The target was a ribosomal protein S18-alanine N-acetyltransferase from Microcoleaceae. The site centred on a helix rich in leucine and alanine, bordered by a strand and neighbouring helices, with arginine and lysine around its margins.

Target sequence: MAIHPQFQRQGLGQALLLALLKSAHDRQLERSTLEVRDSNLAAVSLYKKFGFKEAGRRKRYYEDTGEDALVMWRSGLEKPEFQRYLAVEKVQMCDRLYQKKWHWAIDNFEL

The starting design was a three-helix minibinder of 66 residues: SEEDLEPDLRPAVAIFRNFSPEDKDALYQNIKKILKQMMPDVSDEEIERIAKAFMEILKKLEDEEQ

Predicted starting complex, target first:
């Protein structure tokens, strides 16, 4: 399977995160926390786009690099306001990706 | 720049881990719906293959954290 992970993750990773958060809302989960490398600026930016906020830091959490983890969290996943928030983010994501990525799915799913 | 960095979505496994089997099936259906909206000209079979690949990635990452 020949995949360009950088392009795949930038395009389809947002869709995956959106689907995860939509499913959490549908099941009335109230909040979520996660840990992310503090050096991973793209991931931190993406989580912030979906309303996660920095809530803390765990020193030397990642044994391979000695990096800290940012602890990020989002509450209110069950609220109607969150569903509306996700709908806005979906429209913005789809508008960008329609223009860029039609052939992208074909390239990413050959074996 | 930020666009050149690969987002690490392994932390999103924390959300997935909280899902029951029924919630994971609902996730699969939501992934298909979103992908079809993003790529309306892609066949339903290809959408299904992509959605299944996402579910396998999430399951693999979940297993690696256990």
């Amino acid at each position: 399977m020949a995949i360009h992970p950088q392009f795949q993750r930038q395009g389809l990773g947002q869709a995956l995160l959106l689907a995860l958060l939509k499913s959490a809302h549908d099941r009335q989960l109230e909040r979520s926390t996660l840990e992310v490398r503090d050096s991973n600026l793209a991931a931190v930016s993406l989580y912030k786009k979906f309303g996660f906020k920095e809530a803390g830091r765990r020193k030397r959490y990642y044994e391979d690099t000695g990096e800290d983890a940012l602890v990020m969290w989002r509450s209110g996943l069950e609220k109607p306001e969150f569903q509306r928030y996700l709908a806005v983010e979906k429209v913005q994501m789809c508008d960008r990706l329609y223009q860029k990525k039609w052939h992208w799915a074909i390239d990413n799913f050959e074996l | 720049s930020e666009e050149d960095l690969e987002p690490d979505l392994r932390p999103a496994v924390a959300i997935f881990r909280n899902f029951s089997p029924e919630d994971k099936d609902a996730l699969y259906q939501n992934i298909k719906k979103i992908l079809k909206q993003m790529m309306p000209d892609v066949s339903d079979e290809e959408i299904e293959r992509i959605a299944k690949a996402f579910m396998e990635i999430l399951k693999k990452l979940e297993d690696e954290e256990q």

All structures and outcomes here came from computational prediction rather than measurement, and real binding may differ. Each variant was made from, and compared with, the best design so far, called the template.

## Variant 1: Asn18Glu

Asn18, in the binder's first helix, only grazed target Leu29. Its replacement by glutamate raised the predicted affinity. Glu18 rested against Leu29, probably because its extra methylene extended its reach. This variant became the template.

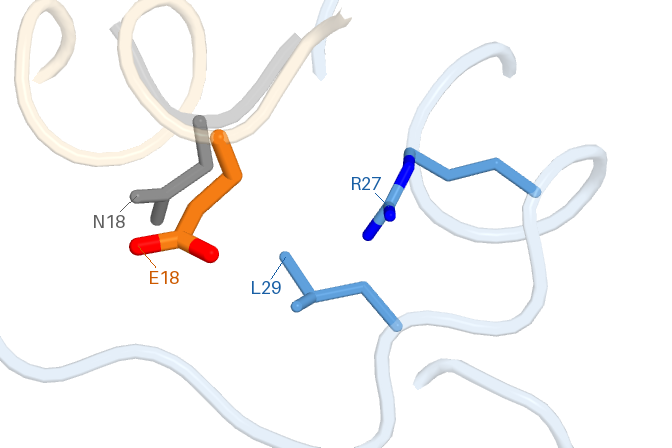
Asn18Glu near target Arg27 and Leu29, with the old side chain gray, the new one orange and target residues blue. In every panel, a dashed line is a polar contact in that particular model; only those that persist from model to model count as bonds in the text.

## Variant 2: Glu2Ile, Ile34Val and Ala53Met

Ile34, in the binder's second helix, touched target Ala15, Leu18 and Ala19, while binder Glu2 and Ala53 had no steady partners. The variant was expected to bind more strongly than the template. Val34 kept target Ala15 and Leu18, and the other new residues made no lasting contact. Elsewhere, the binder's Pro7 backbone gained a hydrogen bond to target Asn40, and its Gln37 met target Lys90. No replacement could be credited alone, and all three were carried forward.

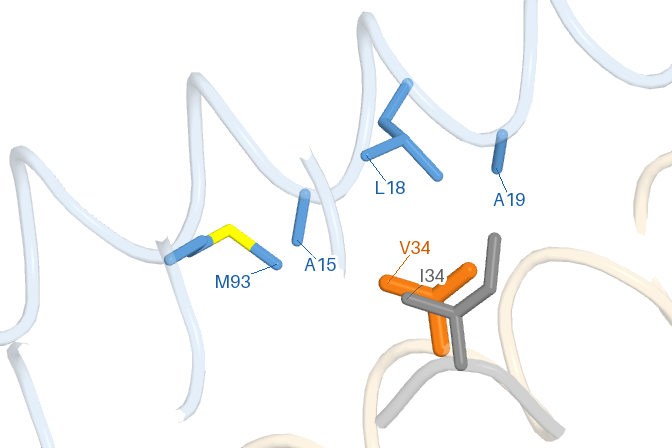
Ile34Val beside target Ala15, Leu18, Ala19 and Met93.

## Variant 3: Ala12Phe

Binder Ala12, in the first helix, hydrogen-bonded through its backbone to target Tyr47. With phenylalanine introduced, predicted affinity fell steeply. The ring reached target Leu16, Leu17, Leu20, Leu34 and Tyr47, but the backbone bonds from binder positions 8 and 12 to Tyr47 disappeared. Its bulk probably prevented the helix from seating closely.

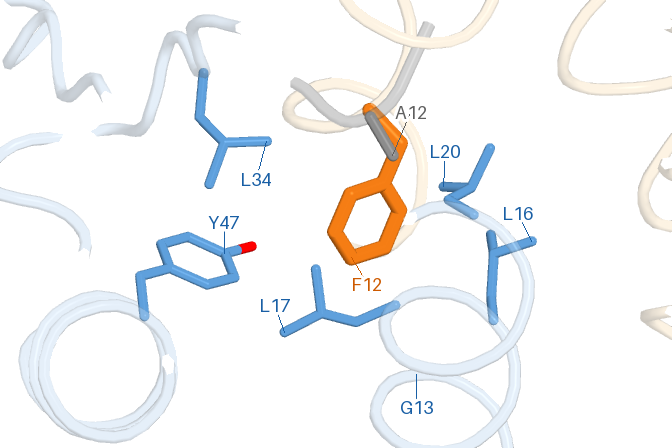
Ala12Phe among target Leu16, Leu17, Leu20, Leu34 and Tyr47.

## Variant 4: Leu58Tyr

Leu58, in the binder's third helix, lay against target Leu16. For tyrosine, the direction of predicted binding was sharply downward. The variant could not be placed reliably, so crowding by the larger ring remained only a possible cause.

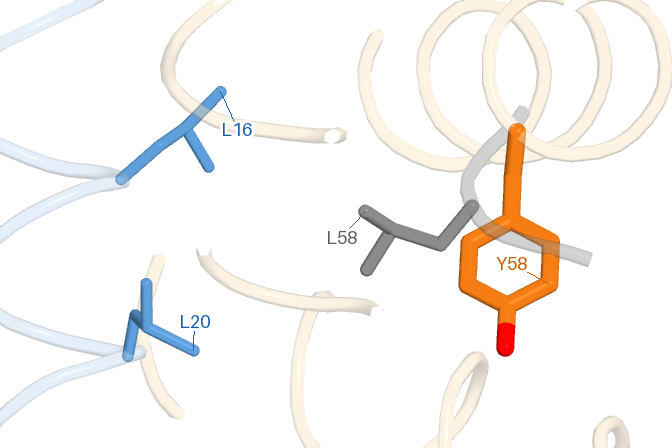
Leu58Tyr with target Leu16 and Leu20.

## Variant 5: Leu9Met, Ile15Met and Phe19Trp

Binder Leu9 touched target Leu16, and binder Ile15 brushed a largely nonpolar patch around target Leu20. Phe19, in a binder loop, covered target Leu20, Ser23, Ala24 and Arg27. The variant was predicted to bind far less tightly than the template. Met9 kept target Leu16 and Met15 met target Ser32, but Trp19 lost target Arg27, and binder Glu18 left target Leu29. The Ala12 backbone bond also vanished. The larger indole may have displaced its neighbours, though its effect was not isolated.

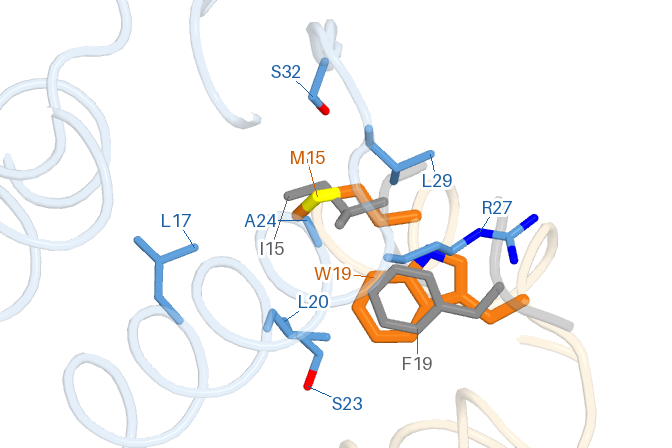
Phe19Trp and Ile15Met near target Leu20, Ser23, Ala24, Arg27 and Ser32.

## Variant 6: Met38Asn

Met38, in the binder's second helix, spanned target Gly11, Leu12, Ala15, Met93 and Leu97. When it became asparagine, computed binding went down greatly. Asn38 retained only Leu97. Binder Pro7 traded its hydrogen bond for contact with target Ala42, Ala43 and Leu46, while binder Ala12 and Phe16 lost target Tyr47 and Leu20, respectively. A short polar amide apparently could not fill this hydrophobic pocket.

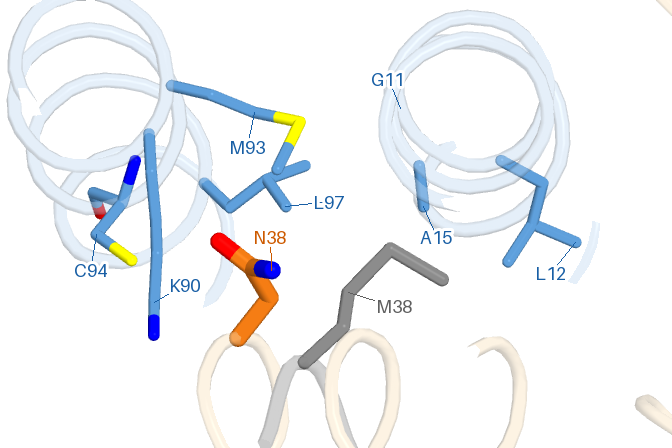
Met38Asn among target Gly11, Leu12, Ala15, Met93 and Leu97.

## Variant 7: Met38Gln

The same methionine, bridging the target helices bearing Ala15 and Met93, was replaced by glutamine. This greatly lowered the predicted affinity. Gln38 reached target Met93 and Leu97 but not Gly11, Leu12 or Ala15, and the binder shifted. Since glutamine approaches methionine in length, polarity seemed to matter as well as reach.

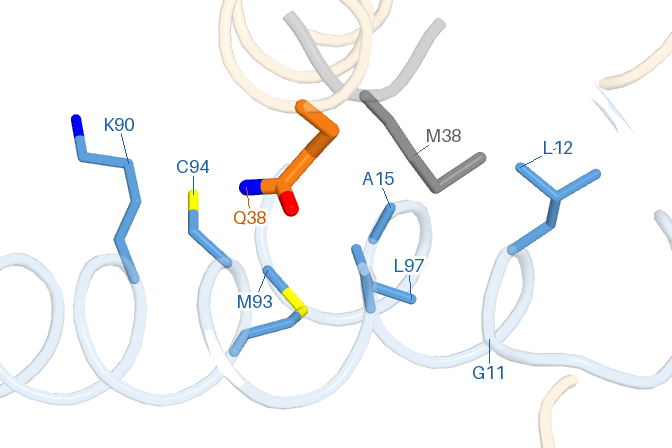
Met38Gln with target Leu12, Ala15, Met93 and Leu97.

## Variant 8: Leu5Arg

Leu5, early in the binder's first helix, leaned on target Arg9. The arginine variant was expected to show much weaker binding than the template. Arg5 found no steady partner, the binder moved, and its Pro7 lost the bond to target Asn40. Repulsion between the arginines was a plausible cause.

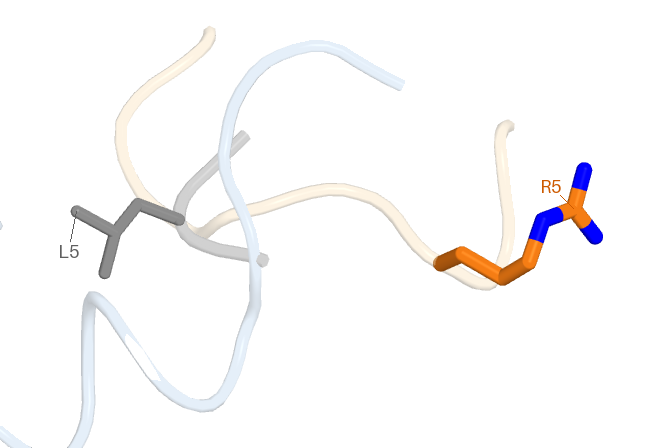
Leu5Arg, with the old binder laid onto the new pose and no target residue close enough to draw.

## Variant 9: Pro11Arg, Ala14Leu and Ala26Ser

Binder Pro11 sat against target Tyr47 and the strand residues Leu34, Glu35 and Val36. Binder Ala14 also touched Leu34, and binder Ala26 skimmed target Ser23. With all three replacements introduced, modelled affinity dropped sharply. No dependable arrangement emerged. Larger side chains may have lacked room against the strand, but no contacts could confirm this.

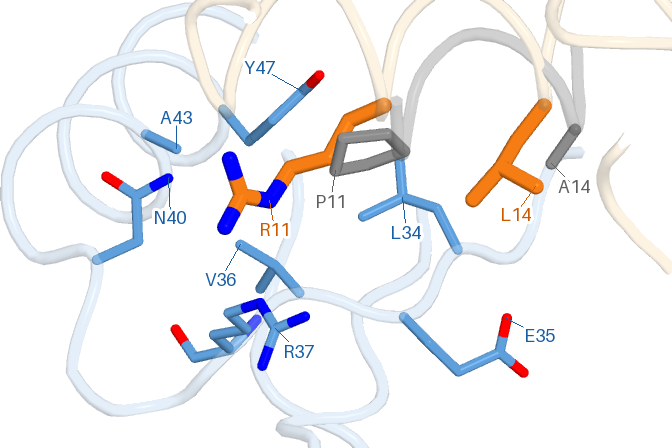
Pro11Arg and Ala14Leu, laid onto the template's pose, near target Leu34, Glu35, Val36 and Tyr47.

## Variant 10: Leu9Phe, Leu27Ile and Asp41Asn

Binder Leu9 contacted target Leu16, and Leu27, in the binder's second helix, met target Ala19, Leu20 and Ser23. The binder's loop residue Asp41 formed a salt bridge with target Lys101. Together, the replacements sent predicted binding steeply downward. Phe9 added target Leu12, but Ile27 kept only target Leu20, and neutral Asn41 lost the bridge. Backbone bonds to target Asn40 and Tyr47 also disappeared, so several losses probably contributed.

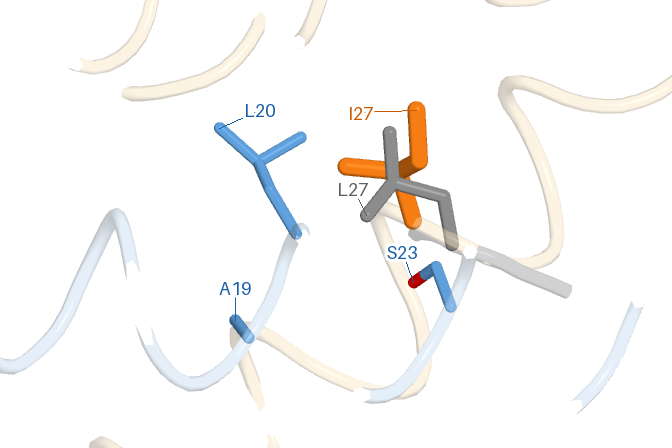
Leu27Ile beside target Ala19, Leu20 and Ser23.

## Variant 11: Pro11Lys, Leu27Met and Asp41Tyr

In the template, Pro11 faced the target's strand, Leu27 its central helix and Asp41 its Lys101. This variant was computed to bind much less tightly, and its position on the target was uncertain. A long cationic residue again stood in place of proline, a suggestive parallel, although either accompanying replacement could have been responsible.

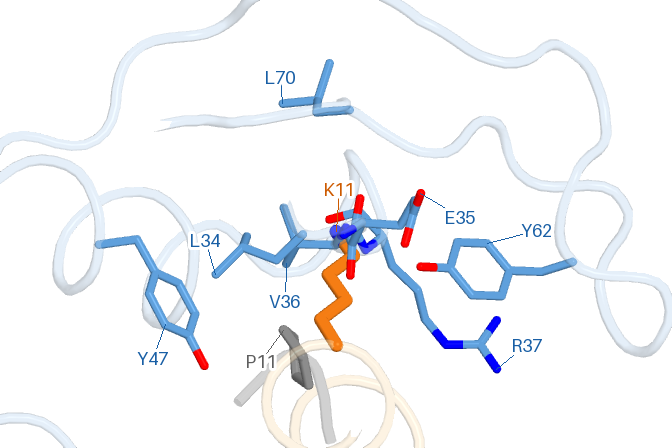
Pro11Lys, laid onto the template's pose, near target Leu34, Glu35, Val36 and Tyr47.

## Variant 12: Ile15Val

Binder Ile15 made glancing contact with target Leu17, Leu20, Leu21, Ala24, Ser32 and Phe52. When it was shortened to valine, predicted binding went down drastically. No trustworthy complex was obtained. Individually light contacts may have added up to a fit that needed isoleucine's extra carbon.

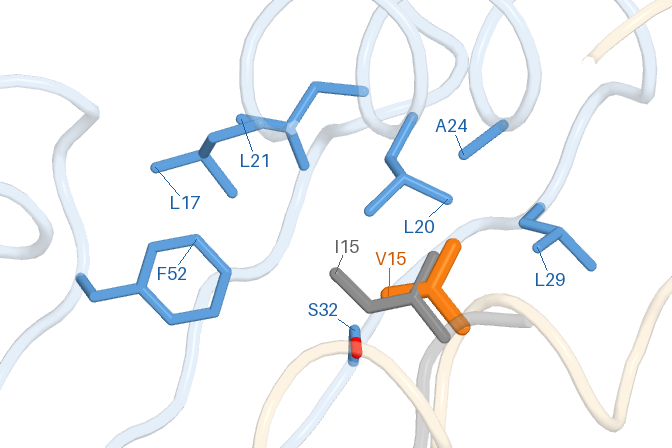
Ile15Val among target Leu17, Leu20, Leu21, Ala24, Ser32 and Phe52.

## Variant 13: Leu58Glu

Glutamate replaced binder Leu58, the partner of target Leu16. The effect was a large reduction in predicted affinity. The binding geometry was unresolved, but placing a carboxylate against leucine would probably cost hydration without supplying a compensating charge.

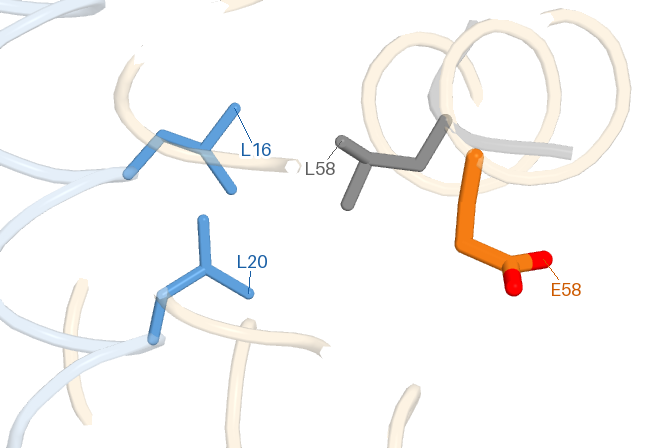
Leu58Glu, laid onto the template's pose, with target Leu16 and Leu20.

## Variant 14: Leu9Phe, Met38Leu and Phe54Gln

Binder Leu9 touched target Leu16, Met38 filled its pocket, and Phe54, in the binder's third helix, covered target Leu12 and Leu16. Far weaker binding than the template's was expected of this variant. Phe9 added target Leu12 and Gly13, while Leu38 gained target Cys94 but lost Gly11 and Leu12. Gln54 kept target Leu16 and hydrogen-bonded to the backbone of target Leu12. These gains apparently did not repay the disturbed hydrophobic fit, though the individual effects were inseparable.

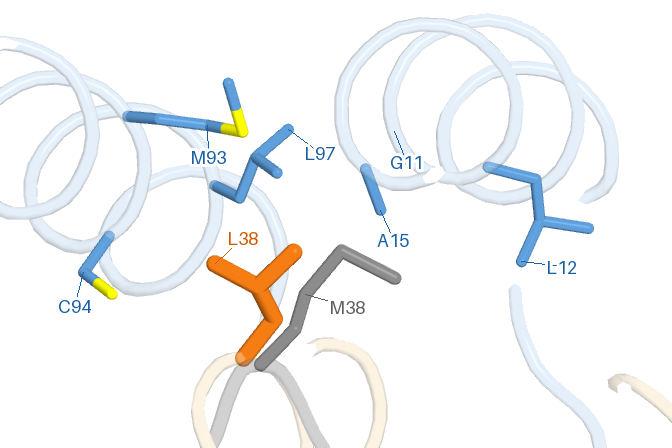
Met38Leu among target Gly11, Leu12, Ala15, Met93, Cys94 and Leu97.

## Variant 15: Leu27Ile, Ile31Ala and Leu58Asn

Binder Leu27, Ile31 and Leu58 together covered target Leu16, Ala19, Leu20 and Ser23. With the replacements in place, computed affinity fell heavily. Ile27 held only Leu20, Ala31 scarcely reached Leu16 and Ala19, and Asn58 had no stable contact. Although binder Leu35 gained target Leu16, thinner coverage of the central helix was the likely cost.

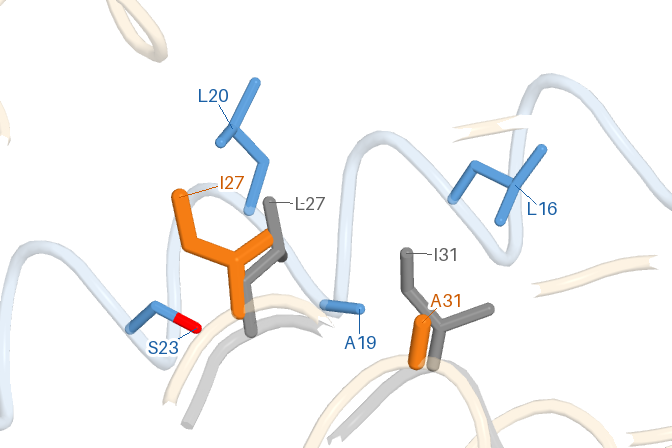
Leu27Ile and Ile31Ala facing target Leu16, Ala19, Leu20 and Ser23.

## Variant 16: Leu9Tyr

Binder Leu9, resting on target Leu16, was now replaced alone. With tyrosine, the predicted change in binding was strongly downward. Tyr9 hydrogen-bonded to the backbone of target Gln10 and touched target Gly13 and Leu46, but left Leu16. The long, polar-tipped ring seemed a poor substitute for leucine despite its new bond.

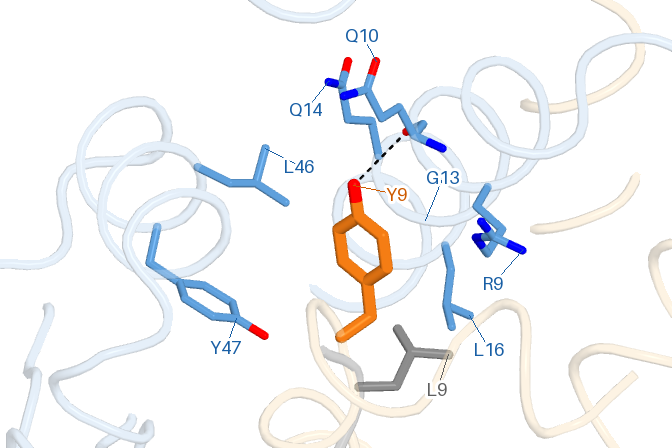
Leu9Tyr near target Gln10, Gly13, Leu16 and Leu46.

## Variant 17: Leu35Tyr, Met38Phe and Leu58Ile

Binder Leu35 lightly touched target Leu12 and Ala15, beside the pocket holding Met38, while binder Leu58 met target Leu16. The variant was modelled as binding far less tightly than the template. It had no reliable placement, leaving the cause open, though two added rings may have overcrowded the pocket.

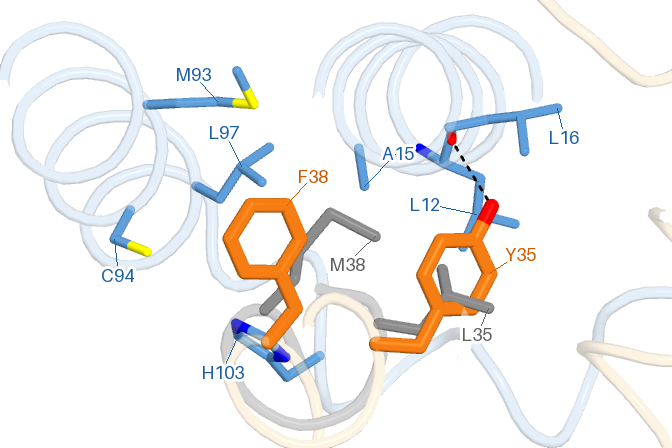
Met38Phe and Leu35Tyr near target Leu12, Ala15, Met93 and Leu97.

## Variant 18: Pro7Glu

Pro7, in the binder's first helix, made a backbone hydrogen bond to target Asn40. When it became glutamate, predicted binding went up. Glu7 only brushed target Arg37 and Asn40. Binder Ile15 and Met53 gained target Ser32 and Phe109, respectively, while binder Leu5 lost target Arg9. The local contacts did not explain the gain; attraction to Arg37 or a less constrained helix may have helped. This variant became the template.

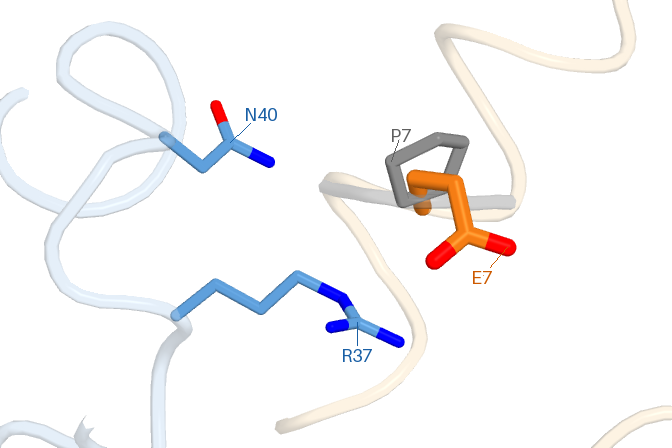
Pro7Glu beside target Arg37 and Asn40.

## Variant 19: Phe19Val

Binder Phe19 lay across target Leu20, Ser23, Ala24 and Arg27. Replacing it with valine lowered the predicted affinity. Val19 kept only Ser23 and Ala24, and binder Ile15 and Leu27 lost target Ser32 and Ser23, respectively. Valine was probably too small to span the surface beneath the ring.

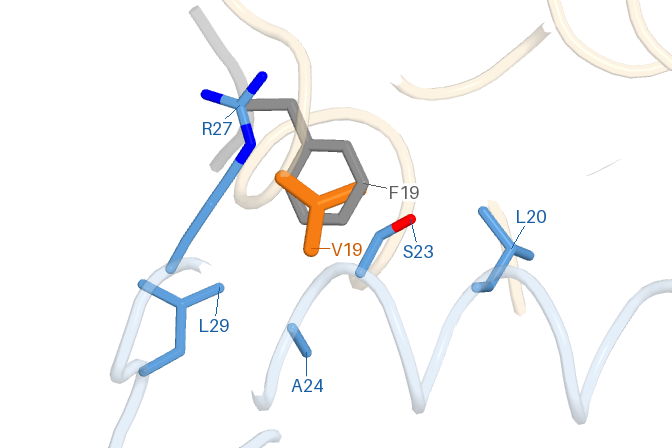
Phe19Val with target Leu20, Ser23, Ala24 and Arg27.

## The resulting design

The best design was variant 18, carrying Glu2Ile, Pro7Glu, Asn18Glu, Ile34Val and Ala53Met. It was predicted to bind far better than the starting design, with a confidently modelled interface.

Final sequence: SIEDLEEDLRPAVAIFREFSPEDKDALYQNIKKVLKQMMPDVSDEEIERIAKMFMEILKKLEDEEQ

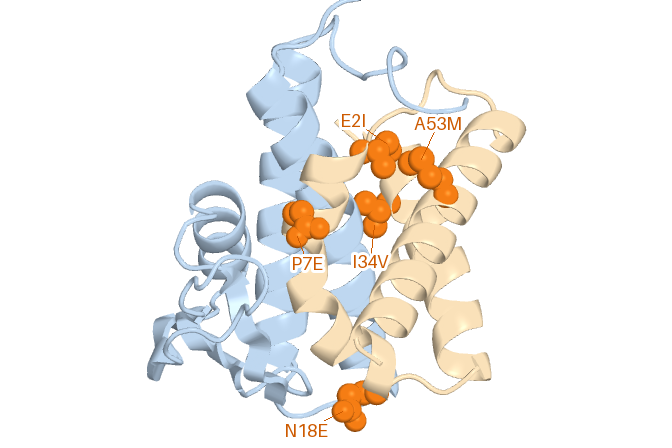
The final complex, with the target pale blue, the binder pale orange and side chains differing from the start as orange spheres.

## What the target wanted

The predictions favored closely sized hydrophobic side chains around the target's central helix: leucine at binder positions 9 and 58, isoleucine at 15, phenylalanine at 19 and methionine at 38, with leucine preferred to arginine at 5. Alanine at 12 appeared to let the backbone approach target Tyr47. Binder Pro11, Leu27, Ile31 and Phe54 also carried the interface, although they were changed only in combinations. At the margins, glutamate was favored at 7 and 18, while Ile2, Val34 and Met53 were supported only as a group.

The predictions argued against aromatic bulk at binder positions 9, 12 and 58, polar replacements at 38 and 58, and shortening at 15 or 19. They favored preserving the hydrophobic fit, even over replacements that offered additional contacts or a new hydrogen bond.